# A nanobody against a bacterial DUF6922 protein

The target is a bacterial protein containing a DUF6922 domain, and the sequence used here may cover only one domain of it.

Target sequence: MSNRKVPLPELLRPLFWDTDFDHLRIPDHKQYIIERVLEYGDDEAVRWLWHTFGPSAIADVVRRSRAISPNTANLWALVLSIPREDIRCFSRHFRTTSKSF

The binder is a nanobody, a single antibody domain with three variable loops, CDR1 to CDR3, on a supporting framework. Residues are numbered sequentially along each chain, without an antibody numbering scheme.

Starting nanobody: QVQLQESGGGLVQAGGSLRLSCAASGHLGYIIVMGWFRQAPGKEREFVGAIRLSKGPRSYADSVKDRFTISRDNAKNTVYLEMNNLKPEDTAVYYCAAIEIYEGGGGQLILVVYWGQGTQVTVSS

In silico complex, binder last:
């Protein structure tokens, strides 16, 4: 499975309006695909995402992503039982500034 | 199957309050989250807020978080959206949603989303 490059199903095409959809592959673009489906996907896209990657991989993206909106992070943190303090997008405004950049 | 029935929508003046209800029926044993989305004319459906049903936290969109509150009754089959200090931009069709997660025959976790038919909220200025 990990050696194979799998194209995306056509149901996802509308979610990738600003890129070359036909060249997206699993696993190469995993984080990007997860981020886009969480942000813009309908029920069918989300069901596909869940089946394809599973909750653990989705949760890792929710924790670390800088690209999903706070709204999306709020929803998926609740669904996946992710503590708010583990989500990078919520803690960016508390980033400490070092005196010696 | 799960059926969701929204009620409580209507016309309200800016600054006013409204309470939406979502009654769930059918096979509810695997529902983990219930919540609300809304869709204004010509816009994409957006998350409003949700609650995790088994002693879980609530979560809200930033635009509503100090004005809207989600609660549920003790029967655990109905959730509410209390909307306060309503603004014209809150005008939308409000949809109840339920998220079900269960273990399938091969041990795989399966996610299903159910939707209500929607209730109209109109906030006049």
């Amino acid at each position: 499975m990990s050696n194979r490059k799998v194209p995306l199903p056509e149901l996802l095409r509308p979610l990738f309006w600003d890129t070359d959809f036909d060249h997206l592959r699993i696993p190469d673009h995993k984080q990007y695909i997860i981020e886009r489906v969480l942000e813009y996907g309908d029920d069918e896209a989300v069901r596909w995402l869940w089946h394809t990657f599973g909750p653990s991989a989705i949760a890792d993206v929710v924790r670390r992503s800088r690209a999903i909106s706070p709204n999306t992070a709020n929803l998926w943190a609740l669904v996946l039982s992710i503590p708010r303090e583990d989500i990078r997008c919520f803690s960016r405004h508390f980033r400490t500034t070092s005196k010696s950049f | 199957q799960v059926q969701l029935q929204e009620s409580g929508g209507g016309l309200v003046q800016a600054g006013g309050s409204l309470r939406l209800s979502c009654a769930a029926s059918g096979h509810l044993g695997y529902i983990i989250v219930m919540g609300w989305f809304r869709q204004a004319p010509g816009k994409e459906r957006e998350f409003v807020g949700a609650i995790r049903l088994s002693k879980g936290p609530r979560s809200y969109a930033d635009s509503v978080k100090d004005r809207f509150t989600i609660s549920r009754d003790n029967a655990k089959n109905t959730v509410y959206l209390e909307m306060n200090n309503l603004k014209p931009e809150d005008t939308a069709v409000y949809y109840c949603a339920a998220i079900e997660i269960y273990e399938g025959g091969g041990g795989q976790l399966i996610l299903v989303v159910y939707w209500g038919q929607g209730t109209q909220v109109t906030v006049s200025s």

The site on the target is mostly helical. One stretch presents D43, V46, R47, W50, H51 and P55, and another presents P70, N71, N74, L75, W76, L78 and V79. Loops contribute G54 and S81. At the outset, the binder's CDR3 lies mainly against the first stretch, while CDR1, CDR2 and framework residues F37, F47 and Y60 meet the second.

All structures and outcomes described here come from computation, and none from experiment. Each variant is built on and compared with the reference, the best design up to that point. Edits always refer to the binder.

## I101P and L111Y

Under I101P and L111Y, predicted affinity for the target falls sharply. In the reference, both CDR3 residues rest against target W50, and L111 also meets target W76. The variant cannot be placed reliably on the target. Proline constrains the backbone and tyrosine adds bulk and a hydroxyl, so either could upset the fit. The starting design remains the reference.

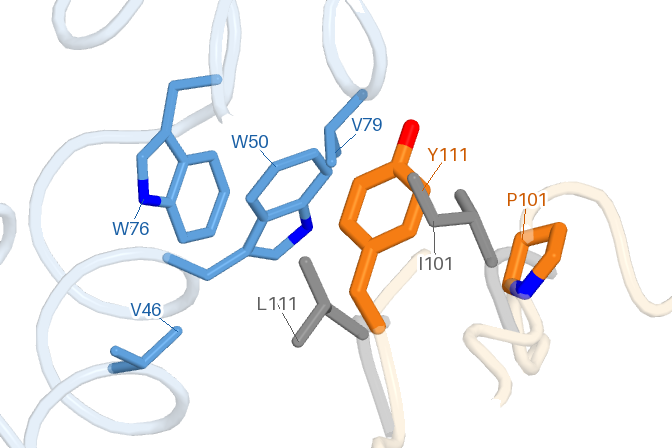
L111Y and I101P, laid onto the earlier pose near target V46, W50, W76 and V79, with old side chains gray, new ones orange and target residues blue. Here and below, any dashes link polar atoms that lie close in one sampled model; some don't hold up in repeat predictions, and the text doesn't count them.

## R58T and L111I

The prediction for R58T with L111I is a large setback. Binder R58 only grazes target L78, while L111 sits against target W50 and W76. No dependable pose emerges for the variant. The old contacts do not explain so large a loss, and neither edit is kept.

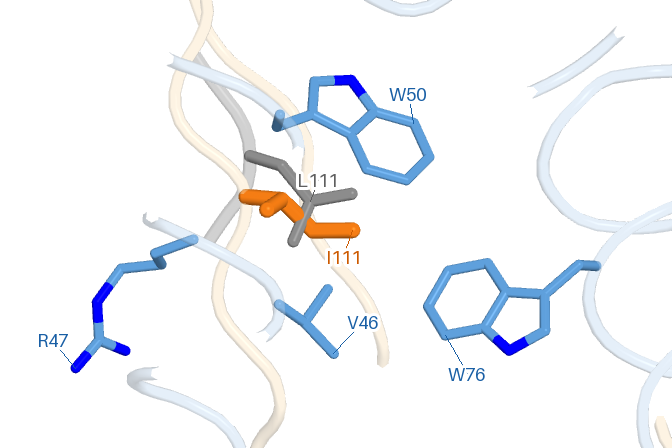
L111I beside target V46, R47, W50 and W76.

## Q108T and V113A

With Q108T and V113A in place, modelled binding is weaker than for the reference. Binder Q108 donates or accepts a hydrogen bond at target H51, and V113 leans on target D43. Their shorter replacements hardly reach these partners, which suggests that this part of CDR3 needs length to engage the helix. Both edits are dropped.

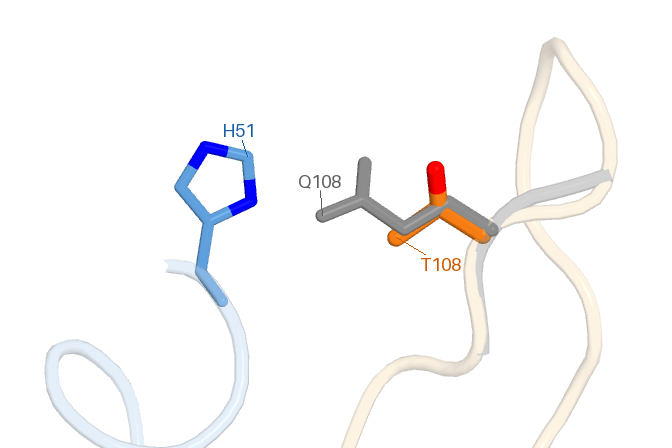
Q108T beside target H51.

## R52N and V112N

The computed interface for R52N with V112N is likely better than that of the reference. In CDR2, R52 lies against target L78 and hydrogen-bonds to target S81 and the backbone of L78 and V79. Asparagine retains only the L78 packing and backbone bond. In CDR3, N112 brushes target R47, where valine had no lasting contact.

The contacts do not account for the gain, though a compact amide may satisfy the target backbone at less cost than a long, flexible arginine. Both edits enter the reference.

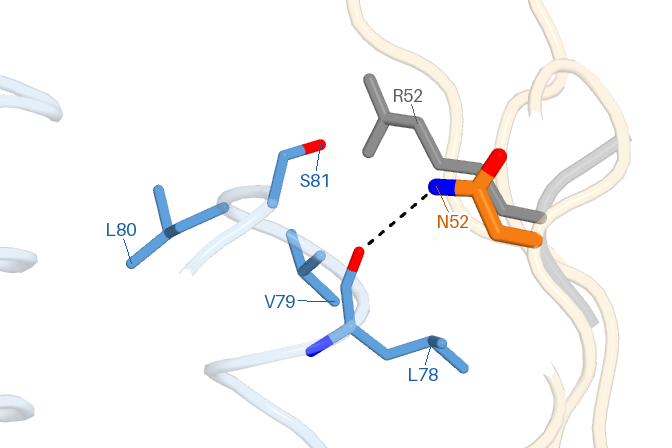
R52N beside target L78, V79, L80 and S81.

## I51P and K55R

What I51P and K55R do to predicted binding is reduce it greatly. Binder I51 makes only marginal contact with target L78, and K55 hydrogen-bonds to target S81. The variant has no trustworthy pose. Arginine preserves the charge, whereas proline removes a backbone hydrogen-bond donor and may distort the base of CDR2, but the two effects cannot be separated. The reference stands.

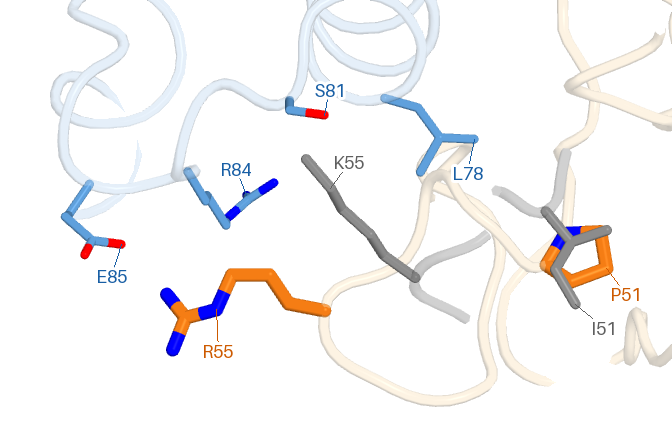
K55R and I51P, laid onto the earlier pose near target L78, S81, R84 and E85.

## L109I and L111F

For the variant with L109I and L111F, the expected strength of binding shrinks. Position 109 exchanges a backbone hydrogen bond to target W50 for packing against it. F111 spreads over target D43, V46, R47 and W76 and forms a backbone bond to R47, but leaves W50. Binder W115 also loses its bond to target D43.

The larger ring may shift CDR3, gaining surface at the expense of existing contacts. Neither edit is retained.

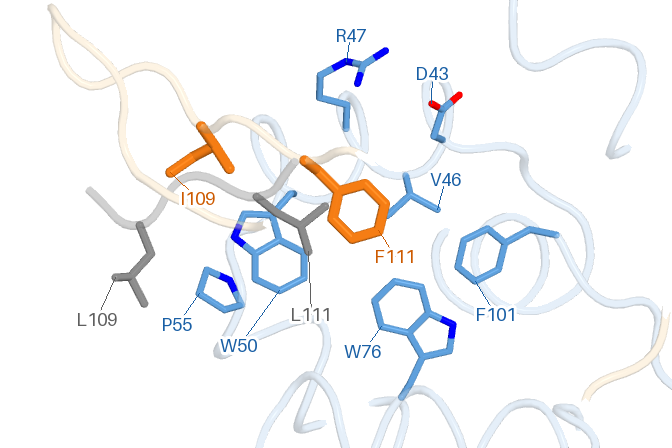
L111F and L109I beside target D43, V46, R47, W50, P55 and W76.

## L109V, L111K and N112D

Under L109V, L111K and N112D, modelled affinity drops steeply, and the variant is set aside. The reference has a backbone bond from L109 to target W50, L111 against target W50 and W76, and N112 just reaching target R47. No convincing pose survives. Burying a charged lysine beside the tryptophans is a plausible cause, although the other edits may contribute.

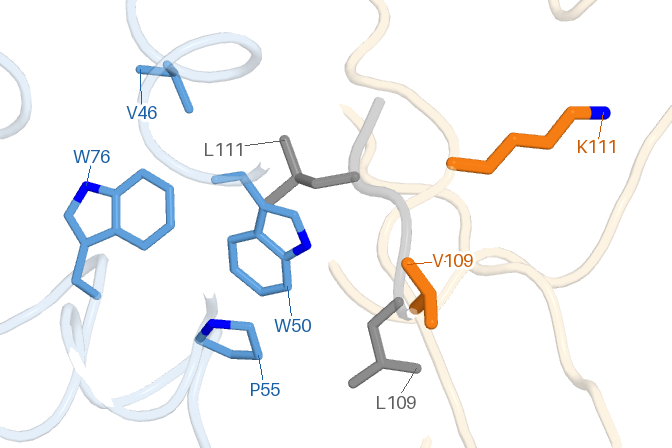
L111K and L109V, laid onto the earlier pose near target V46, W50, P55 and W76.

## V33N, A50N and I110R

Together, V33N, A50N and I110R amount to a major predicted setback. Binder V33 covers target L78 and V79, while A50 and I110 lightly touch target L78 and W50, respectively. The variant's placement is uncertain. All three edits put polar groups beside hydrophobic surface, where they may shed water without finding hydrogen-bond partners. None is kept.

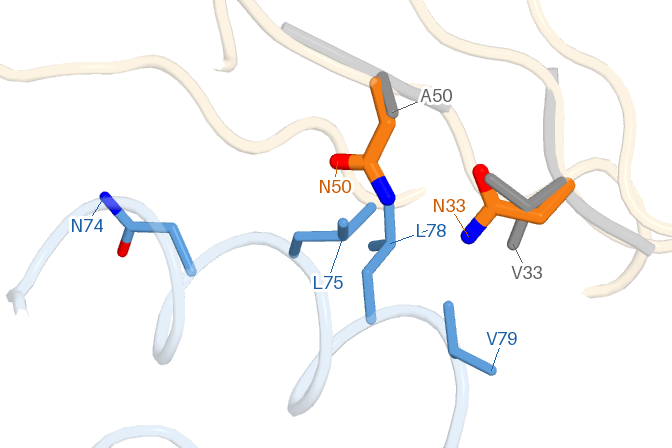
V33N and A50N, laid onto the earlier pose near target N74, L75, L78 and V79.

## V33I, N52E and L111I

With V33I, N52E and L111I in place, predicted binding is far weaker than for the reference, and no reliable pose is found. The two isoleucines preserve hydrophobic character. Glutamate, however, cannot donate a hydrogen bond as N52 probably does to the backbone of target L78, and a backbone carbonyl would be a poor neighbour for its negative charge. That makes N52E a suspect without isolating it. The reference is unchanged.

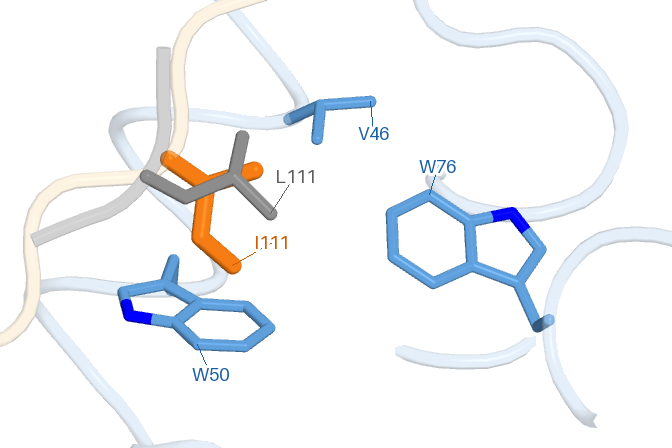
L111I, laid onto the earlier pose near target V46, W50 and W76.

## I110S and L111I

The modelled interface for I110S with L111I is likely worse than that of the reference. Serine skims target W50, as the isoleucine did. I111 keeps target W50 and W76 and adds V46, but binder W115 loses its hydrogen bond to target D43. Isoleucine can evidently occupy position 111, and the decline may reflect the lost bond or a change in loop shape. The pair is discarded.

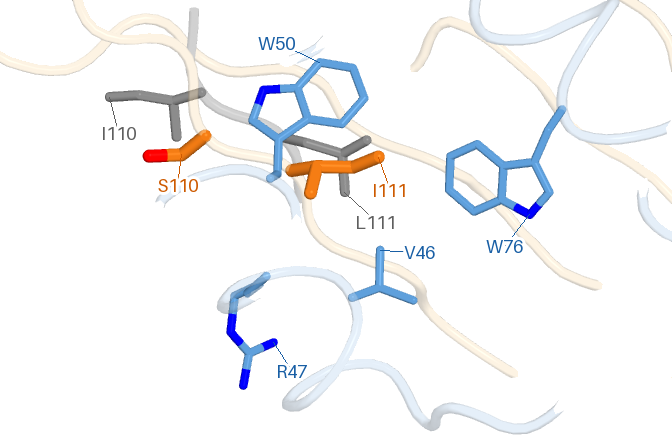
L111I and I110S beside target V46, R47, W50 and W76.

## V33I and I110E

The effect of V33I and I110E on predicted binding is essentially nil. I33 covers target L78 and V79, just as valine does. E110 trades slight contact with target W50 for a hydrogen bond to target H51. Binder Q108 gains a bond to the backbone of that histidine and N112 gains one to target R47, while binder I99 loses its packing on target V79.

These exposed polar bonds may earn little because water competes for them, or the lost packing may offset them. The reference stays.

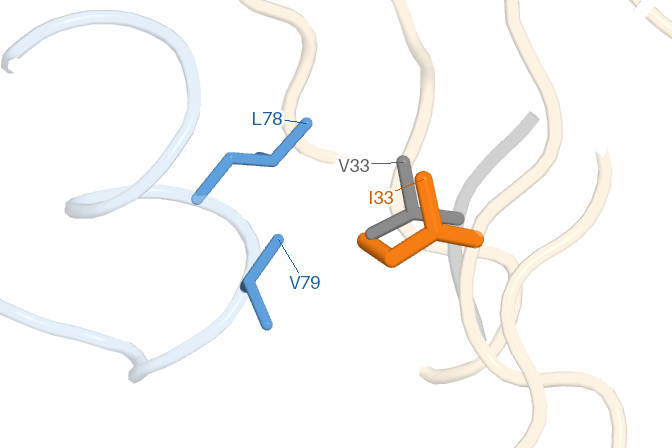
V33I beside target L78 and V79.

## N52W and S59H

For the variant with N52W and S59H, the computed strength of binding shrinks drastically. Binder N52 and S59 both lie against target L78, bonding to the target backbone at L78 and N74, respectively. With rings at both positions, no credible pose is obtained. Small polar side chains probably let CDR2 approach the helix more closely. Both are retained.

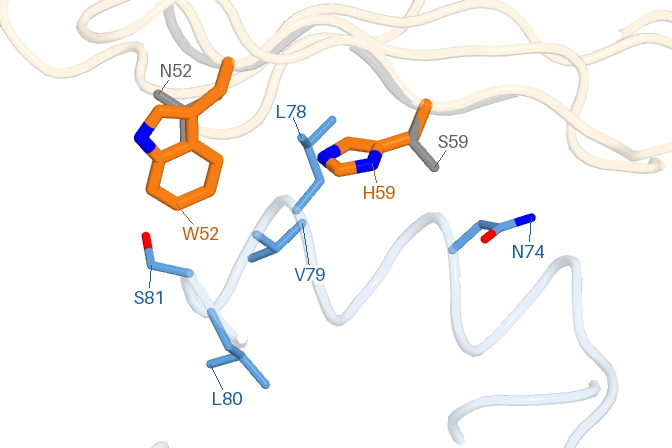
S59H and N52W, laid onto the earlier pose near target N74, L78, V79, L80 and S81.

## N52W, L111I and V113F

Under N52W, L111I and V113F, expected affinity goes down heavily, and the reference holds. The original residues contact target L78, the W50 and W76 pair, and D43, respectively, but the variant cannot be positioned with confidence. N52W is shared with the previous variant, which hints that tryptophan fits poorly there. Little can be inferred about the two CDR3 edits.

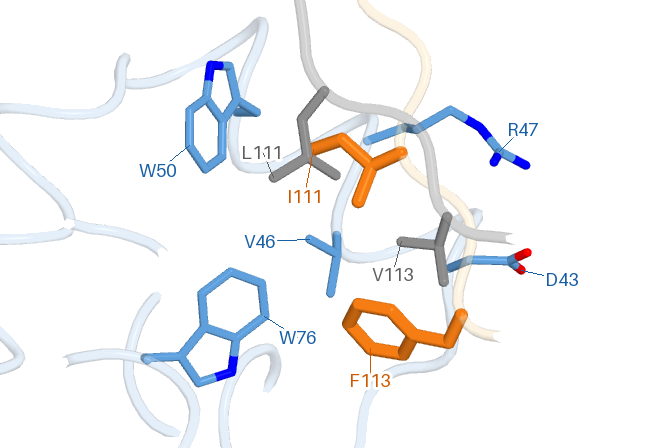
L111I and V113F beside target D43, V46, R47, W50 and W76.

## I51L, S59R and V113D

The forecast for I51L, S59R and V113D is a severe setback, with no dependable pose. Binder I51 has little contact with target L78, so its exchange for leucine looks mild. Arginine, though, replaces a small serine bonded to the backbone of target N74, and aspartate puts a negative charge next to target D43. Crowding and repulsion are both plausible. None of the edits goes forward.

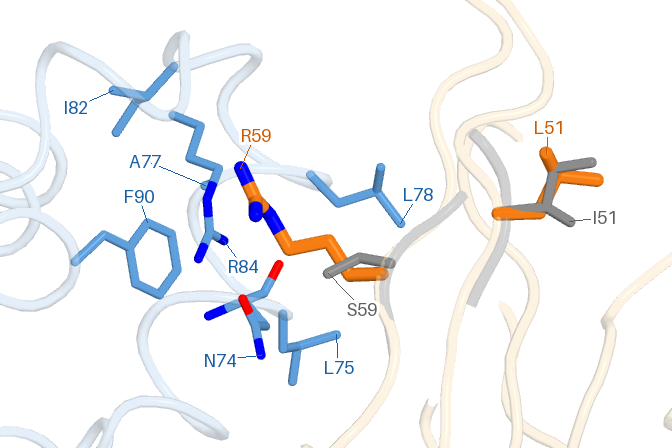
S59R and I51L, laid onto the earlier pose near target N74, L75, A77 and L78.

## Q108R and V113F

With Q108R and V113F in place, predicted binding is stronger than for the reference. Q108 scarcely reaches target H51 in the reference, whereas arginine lies against it and hydrogen-bonds to its backbone. F113 keeps the contact with target D43 and extends to V46.

This mirrors the predicted loss when both positions were shortened, and suggests that longer side chains suit this helix face. The credit cannot be divided, and both edits join the reference.

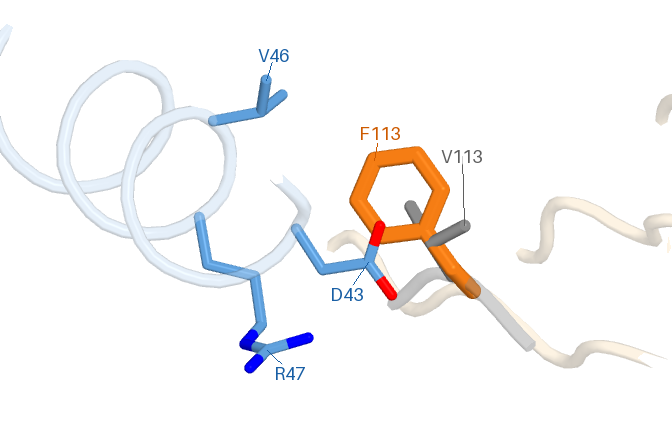
V113F beside target D43, V46 and R47.

## N52V and S59H

The computed interface for N52V with S59H is likely much worse than that of the reference, and the pose is unresolved. Valine has no side-chain group to bond with the backbone of target L78, and histidine may crowd the place where S59 meets target N74. Every variant replacing N52 or S59 has fared badly, though always with other edits present. The reference keeps both residues.

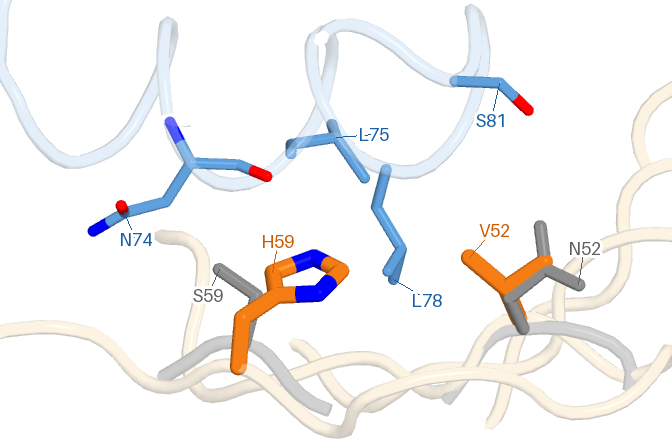
S59H and N52V, laid onto the earlier pose near target N74, L75, L78 and S81.

## R108I and I110P

What R108I and I110P do to modelled binding is weaken it. Isoleucine still touches target H51 but lacks the bond to its backbone, and proline gives up the faint contact with target W50. Binder K55 gains a bond to target S81, while binder I32 and I99 both part from target V79. These wider changes suggest a small shift in how the nanobody sits. The edits are not adopted.

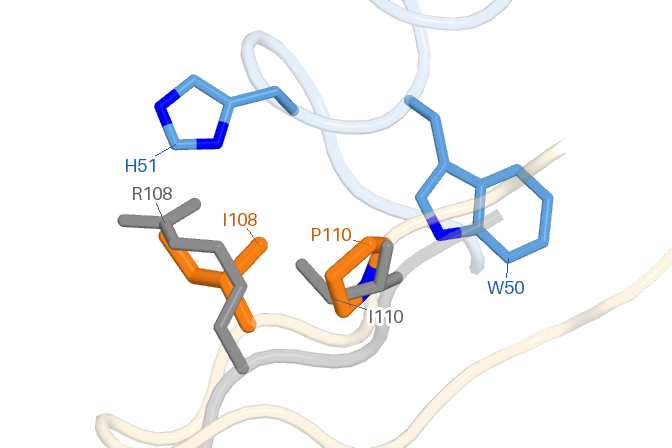
R108I and I110P beside target W50 and H51.

## I32V, L109W and L111I

For the variant with I32V, L109W and L111I, the predicted strength of binding grows. W109 replaces a backbone bond to target W50 with packing across target W50, G54 and P55. In the reference, L111 meets only target W50, whereas I111 also reaches V46, R47 and W76. V32 withdraws from target V79.

Elsewhere, binder N52 gains a bond to target S81, S59 stops packing on target N74, and D62 loses a backbone bond to target N71. Broader hydrophobic coverage plausibly outweighs the losses. Since L111I also appears in poorer variants, any benefit from it seems to depend on its companions. All three edits are carried forward.

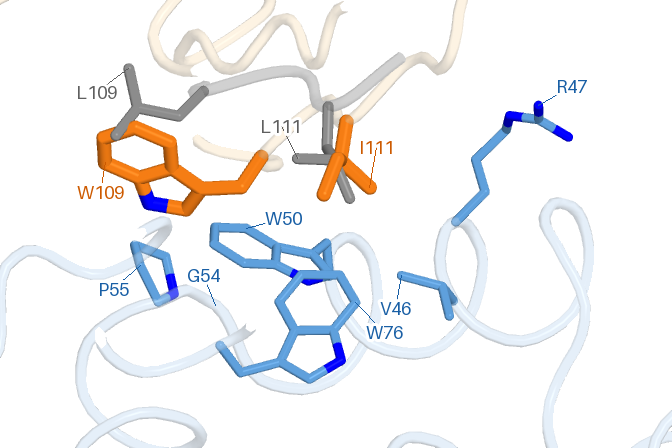
L111I and L109W beside target V46, R47, W50, G54, P55 and W76.

## What the target wants from a binder

The best design overall carries I32V, R52N, Q108R, L109W, L111I, V112N and V113F. Its predicted binding is far better than that of the start, and its interface is modelled with confidence.

Final nanobody: QVQLQESGGGLVQAGGSLRLSCAASGHLGYIVVMGWFRQAPGKEREFVGAINLSKGPRSYADSVKDRFTISRDNAKNTVYLEMNNLKPEDTAVYYCAAIEIYEGGGGRWIINFYWGQGTQVTVSS

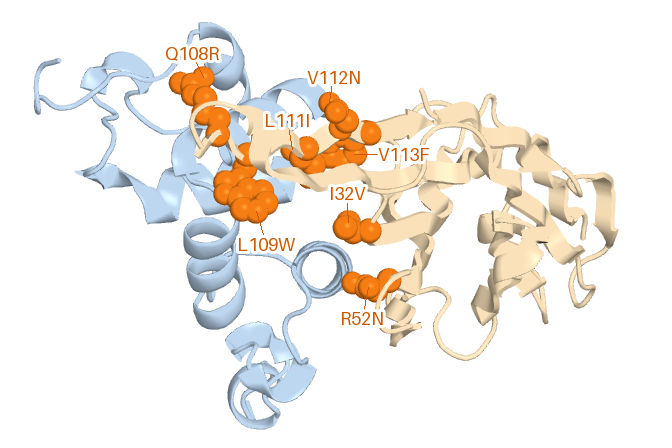
The final complex, with the target pale blue, the binder pale orange and side chains that differ from the start as orange spheres.

The predictions favor broad hydrophobic coverage around target V46, W50 and W76. The binder supplies it through aliphatic I101 and I111 and aromatic W109 and F113. A long side chain at binder position 108 reaches target H51, and W115 hydrogen-bonds to target D43, a bond missing from two of the poorer variants.

Around target L75, L78 and V79, the favored design keeps nonpolar V33, F37, F47, P57 and I99. Small polar residues at binder positions 52 and 59 bond to the target backbone at L78 and N74, with Y60 and D62 adding bonds to N74.

The predictions argue against bulky replacements for N52 or S59, an acidic or nonpolar residue at 52, polar groups at 33 and 50, lysine or large rings at 111, and shortening 108 and 113 together. They also disfavor an acid facing target D43 and new prolines in the binding loops. Because every variant combines edits, these preferences are inferences from groups of changes.